Nanobody design against a Halieaceae TNase-like protein

The target is a TNase-like domain-containing protein from a Halieaceae bacterium, possibly a single domain of it.

Target sequence: MGRLLLFTLLLCTLGANAQTVQDGDSIIRGDGVRVRLYGIDAPEKDQPYGREARRVLKQYMPLVAKMKEYDEDRYGRLVVELFTEDNKSINAAMICSGAAWWYEYYAPDRPQFKQCQEDAQRSKRGLWAEEDVVAPWEWRRR

Starting nanobody: EVQLVESGGGVVQPGGSLRLSCVASRISSHLPFIAWYRQTPGNQRDWLATIFIHFFIIYADSVKGRFTVSRDNAKNTVYLQMNSLRPEDTALYYCRDLDKKYWGQGTLVTVSS

Predicted complex (target, then binder):
């Protein structure tokens, strides 16, 4: 895993008001493209903390200055990692804030994501303050 | 006028401590996303730390362990506590509202014998 930040100028394409945050890990761009945040899994809309996770991502969106694109996922979504102007991962910030889980299966070689989840759990941030925490991938199998 | 005001700069000996403050000029809401930077003559501004949602804070490696960010929501103020100061910490220190992209005016820190 190489964390290669694309230094090519990516014009700020994710203005806060030009796109719709669907939930804590999904965005629909103004051009209709469905976007999925790499390596994280946020509570579903109907899951405890789901609305809060969406709100946290909405609050982070104005900070987005750079984007790294991965391939599309099996659902046709563009998989991305979002970064601040200072090259700090918004995907990691969602985990560190307790608004999303590290999705280890898809991002096994991301020690920053692992550390973020452990820190958020230890500090009882966000979703980790809830009773009977259930992973979103387990929630979806209900 | 500028919405952010830094203060607390001054002259301090190596090994000393200083606490900087970043205050919004209007007390109306919390400061959601504040970052600290510093700038030495002839160089770009260096990022030092960012406070994120739920008081999660990331530090640059160069200051981790020596600098601590904290927030007093009642005073709408973010602090930068600087300990074990070194001559290379001499710089103009800025806070920035990352949402609105505003910079403060800066406060000078000089670390010298």
């Amino acid at each position: 895993m190489g964390r290669l930040l694309l230094f090519t100028l990516l014009l700020c394409t994710l203005g806060a008001n030009a796109q719709t945050v669907q939930d804590g890990d999904s965005i629909i761009r103004g051009d209709g493209v469905r976007v999925r945040l790499y390596g994280i899994d946020a509570p579903e809309k109907d899951q405890p903390y789901g609305r809060e996770a969406r709100r946290v991502l909405k609050q982070y969106m104005p900070l987005v200055a750079k984007m790294k694109e991965y391939d599309e996922d099996r659902y046709g979504r563009l998989v991305v990692e979002l970064f601040t102007e200072d090259n700090k991962s918004i995907n990691a910030a969602m985990i560190c804030s307790g608004a999303a889980w590290w999705y280890e299966y898809y991002a096994p070689d991301r020690p920053q994501f692992k550390q973020c989840q452990e820190d958020a759990q230890r500090s009882k941030r966000g979703l980790w303050a809830e009773e009977d925490v259930v992973a979103p991938w387990e929630w979806r199998r209900r | 006028e500028v919405q952010l005001v830094e203060s607390g700069g001054g002259v301090v000996q190596p090994g000393g401590s200083l606490r900087l403050s970043c205050v919004a000029s209007r007390i109306s809401s919390h400061l959601p996303f504040i970052a600290w930077y510093r700038q030495t003559p002839g160089n770009q501004r260096d990022w030092l730390a960012t406070i994120f949602i739920h008081f999660f804070i990331i530090y640059a490696d160069s200051v981790k362990g020596r600098f601590t960010v904290s927030r007093d929501n009642a005073k709408n103020t973010v602090y930068l506590q600087m300990n074990s100061l070194r001559p290379e910490d001499t710089a103009l220190y800025y806070c920035r509202d990352l949402d609105k992209k505003y910079w403060g005016q800066g406060t000078l820190v000089t670390v010298s014998s």

The target's site combines helical residues, including V56, Q59, Y60, P62, L63, A93, C96 and S97, with loop residues such as E85, D86, K88 and R125. Numbering runs sequentially along each chain and follows no antibody scheme. Every structure and binding outcome here comes from computation, with nothing measured. Each step mutates the reference, meaning the best design so far.

Step 1. Changing F to W at position 33 and L to K at position 98 sharply reduces predicted binding. In the reference, F33 of CDR1 rests against the target's Q59, Y60 and L63, and L98 of CDR3 also touches L63. The variant has no reliable pose. Added bulk or a charge beside that leucine could be responsible.

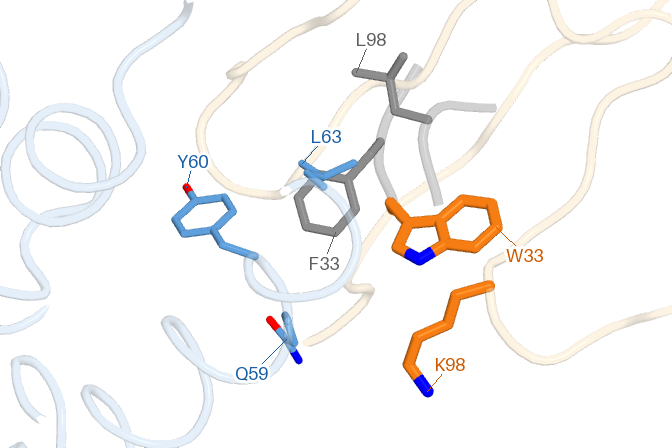
The mutations at positions 33 and 98 near target Q59, Y60 and L63, with old side chains gray, new ones orange and target residues blue. The close-ups each come from a single predicted structure, whose polar contacts are dashed; the text goes by what most predictions agree on, which may be fewer bonds.

Step 2. Mutating F to Y at position 52 and F to S at position 56 brings a large predicted loss. These CDR2 rings cover the target's Y60, A93, C96 and R125 between them. Both replacements are more polar, and the complex can no longer be modelled with confidence.

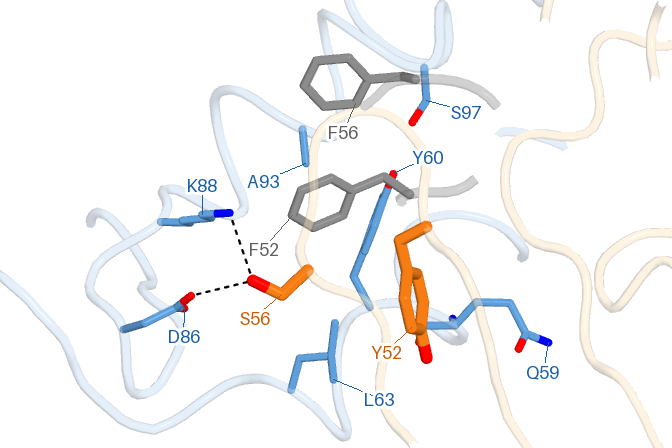
The mutations at positions 52 and 56 near target Y60, L63 and A93.

Step 3. With I to W at position 58 and D to W at position 99, the design comes out far behind in the prediction. I58 of CDR2 normally meets the target's K88, and D99 of CDR3 meets its P62. Either tryptophan may be too large, but no dependable pose shows which.

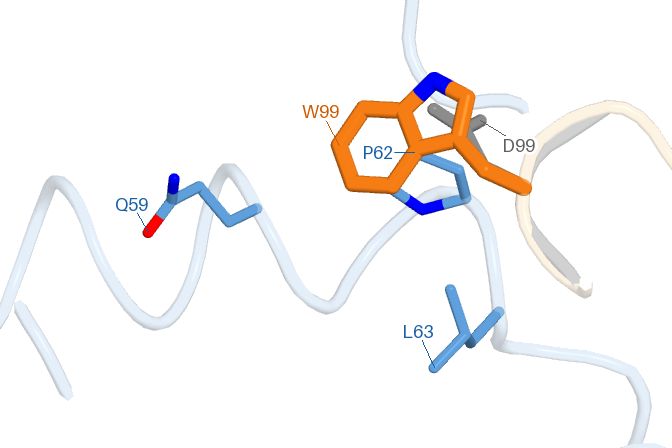
Tryptophan 99 overlaid on the reference pose, near target Q59, P62 and L63.

Step 4. Changing I to L at position 53 is predicted to weaken binding greatly. This CDR2 residue lies against the target's V56, Q59 and Y60, and makes backbone hydrogen bonds to Y60 and S97. Leucine only moves a branch, yet the placement becomes uncertain, which the contacts do not explain.

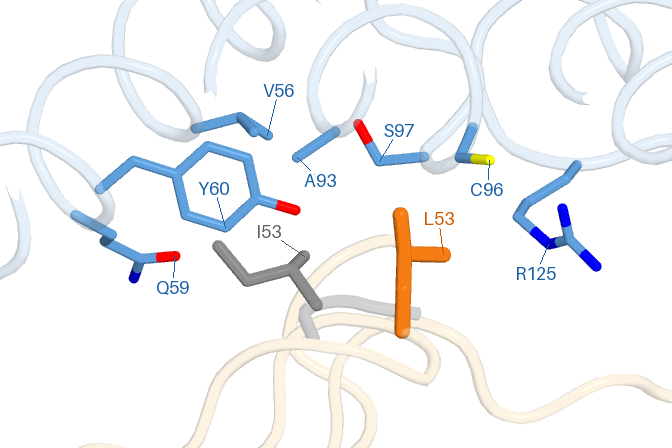
Leucine 53 near target V56, Q59, Y60 and S97.

Step 5. For F to T at position 56 with L to S at position 98, the predicted effect is strongly negative. Small polar groups replace the ring on the target's A93, C96 and R125 and the leucine on its L63. No credible pose remains, plausibly because hydrophobic coverage is lost.

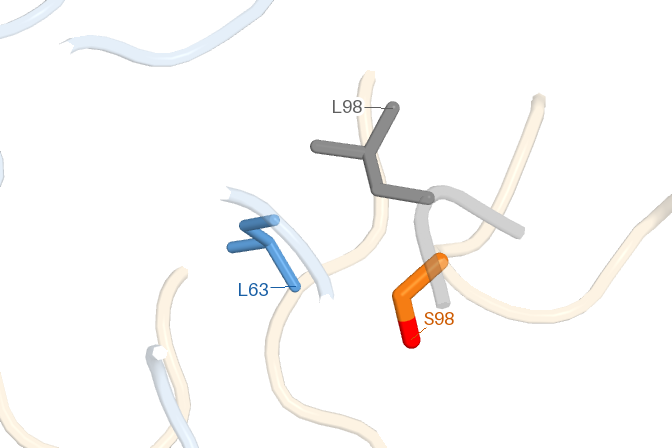
Serine 98 overlaid on the reference pose, near target L63.

Step 6. On its own, F to T at position 56 greatly reduces predicted binding. This mutation is thus enough to unsettle the pose without any change at position 98. Threonine probably cannot span the target's A93 and C96 as a ring does.

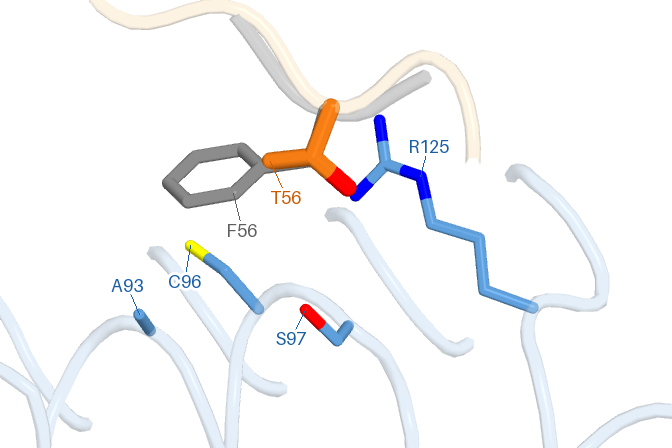
Threonine 56 overlaid on the reference pose, near target A93, C96 and R125.

Step 7. Changing F to Y at position 56 improves predicted binding, and this variant becomes the reference. Tyrosine keeps the target's A93 and C96 but loses R125 in this model, while the binder's F52 gains the target's L63. No hydrogen bond appears for the hydroxyl, so the benefit may come from a small resettling of CDR2.

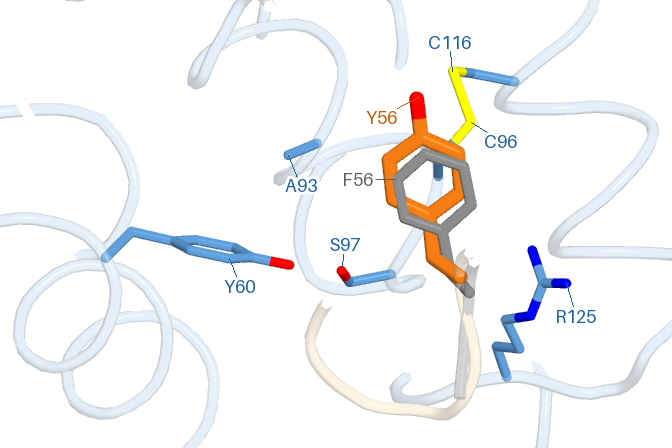
Tyrosine 56 near target A93, C96 and R125.

Step 8. Combining Y to W at position 56 with R to E at position 96 gives a large predicted loss. The ring on the target's A93 and C96 grows, and the binder's R96, a CDR3 salt-bridge partner of the target's E85, turns acidic. Crowding or charge repulsion could explain why no trustworthy pose emerges.

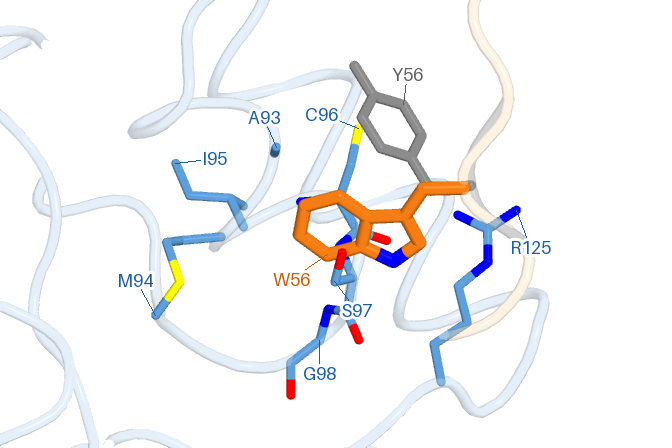
Tryptophan 56 overlaid on the reference pose, near target A93, C96 and R125.

Step 9. Changing F to W at position 52 puts the design far behind in the prediction. Phenylalanine sits against the target's Y60 and L63, whereas the tryptophan variant cannot be placed reliably. The space there seems too tight for a double ring.

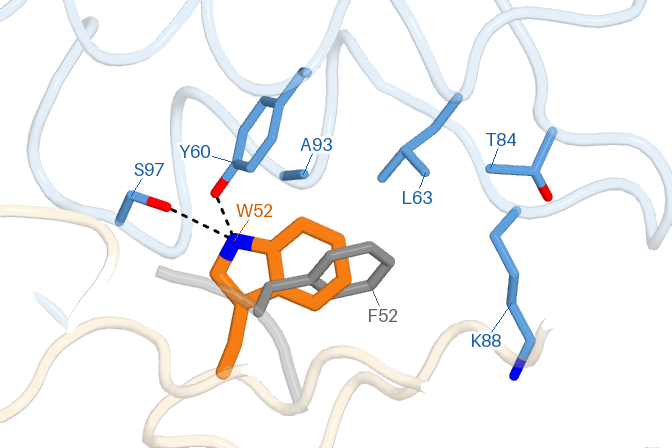
Tryptophan 52 near target Y60, L63 and A93.

Step 10. Mutating H to L at position 54 is predicted to weaken binding. This CDR2 histidine hydrogen-bonds to the backbone of the target's S97 and holds R125 through packing and a backbone hydrogen bond. Leucine merely touches S97, and the binder's I53 loses both its backbone hydrogen bonds. Histidine's polar ring appears to steady this part of the loop.

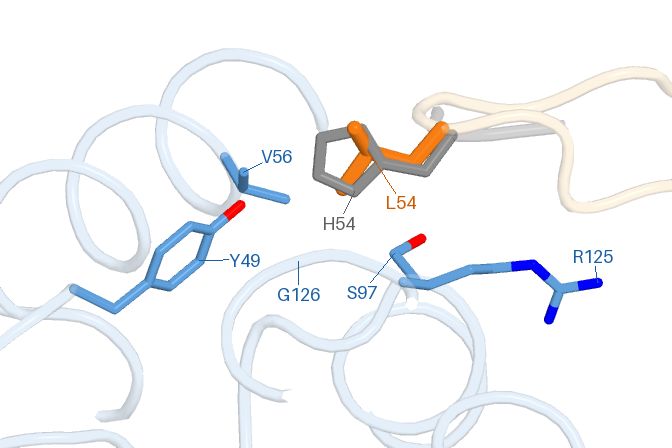
Leucine 54 near target S97 and R125.

Step 11. Together, F to I at position 33 and F to D at position 55 yield a large predicted gain, and both enter the reference. I33 keeps the target's Y60 and L63 but releases Q59, which the binder's H30 now contacts. The binder's F52 also regains the target's A93. Position 55 in CDR2 only grazes the target's R125 before and after, though aspartate may suit that positive charge. The credit cannot be divided between the two mutations.

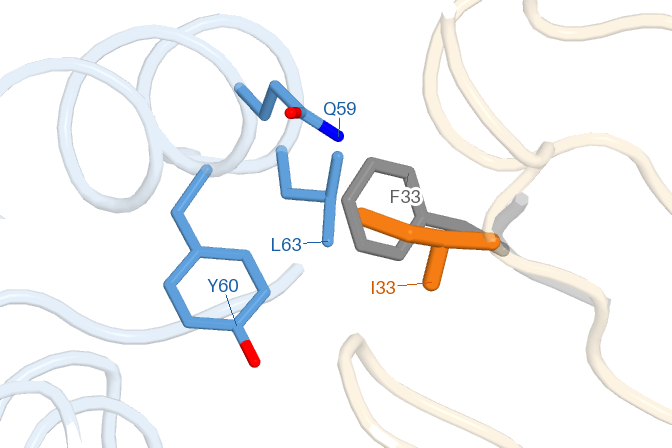
Isoleucine 33 near target Q59, Y60 and L63.

Step 12. Predicted binding is sharply reduced by F to L at position 52 with I to R at position 53. The binder gives up its ring on the target's Y60, L63 and A93, and brings a charge toward V56 and Y60. Either change could account for the lack of a convincing pose.

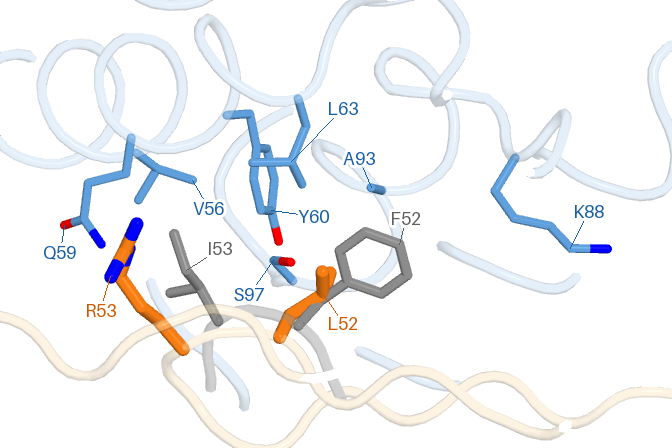
Leucine 52 and arginine 53 overlaid on the reference pose, near target V56, Y60 and L63.

Step 13. Changing I to L at position 53 in the current reference leaves predicted binding essentially unchanged, and isoleucine stays. Leucine reproduces its packing and backbone hydrogen bonds, although the binder's H30 loses the target's Q59. The contrast with step 4 suggests that tolerance here depends on the surrounding binder residues.

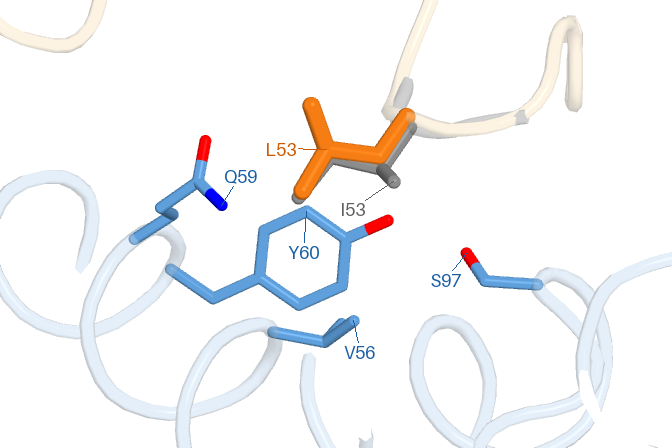
Leucine 53 beside target V56, Q59, Y60 and S97.

Step 14. The predicted effect of I to D at position 53 is strongly negative. No reliable pose is found, probably because a carboxylate is costly to bury against the target's V56 and Y60.

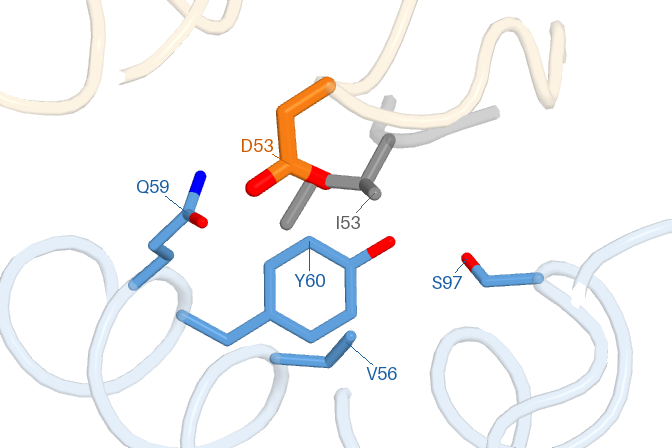
Aspartate 53 overlaid on the reference pose, near target V56, Q59 and Y60.

Step 15. With I to V at position 33, the design comes out behind in the prediction. Valine still reaches the target's Y60 and L63, but the binder's H30 loses the target's Q59. That contact also disappears harmlessly in step 13, so looser packing by the shorter side chain is the likelier cause.

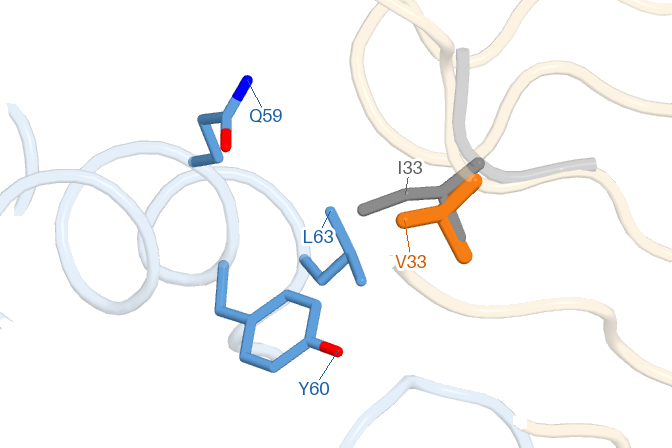
Valine 33 near target Q59, Y60 and L63.

Step 16. Pairing H to R at position 54 with Y to F at position 56 produces a large predicted loss. The binder adopts a different pose, in which R54 hydrogen-bonds to the target's Q115 in place of histidine's links to S97 and R125. F56 keeps the target's A93 and C96 but trades R125 for K88 and A92. Losing the histidine anchor may drive the shift, though the mutations are not separated.

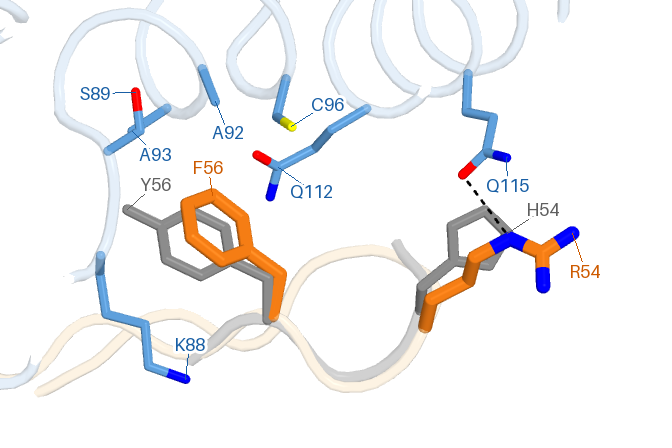
The mutations at positions 54 and 56, with the old binder laid onto the new pose, near target K88, A93, C96 and Q115.

The best design is the reference from step 11, carrying F to I at position 33, F to D at position 55 and F to Y at position 56. It comes out far ahead of the start in the prediction, with a confidently modelled interface.

Final nanobody: EVQLVESGGGVVQPGGSLRLSCVASRISSHLPIIAWYRQTPGNQRDWLATIFIHDYIIYADSVKGRFTVSRDNAKNTVYLQMNSLRPEDTALYYCRDLDKKYWGQGTLVTVSS

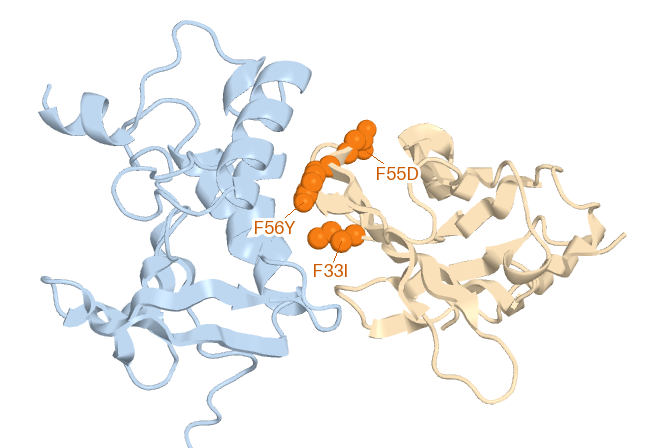
The whole final complex, with the target pale blue, the binder pale orange and the side chains changed from the start as orange spheres.

The predictions favor an interface led by CDR2, with closely fitted hydrophobic side chains around the target's Y60, L63 and A93. On the binder, that means isoleucine at 33, phenylalanine at 52, isoleucine at 53 (leucine is tolerated only in the later background) and tyrosine at 56. Histidine at 54 supplies the polar link to the target's S97 and R125. Aspartate at 55 is supported only together with isoleucine at 33.

Around this core, the model pairs binder H30 with target Q59, Y37 and W47 with D86, I58 with K88, R96 with E85, L98 with L63, and D99 and K101 with P62. None of these is tested alone. Single mutations predict that the binder should avoid valine at 33, tryptophan at 52, aspartate at 53, leucine at 54 and threonine at 56.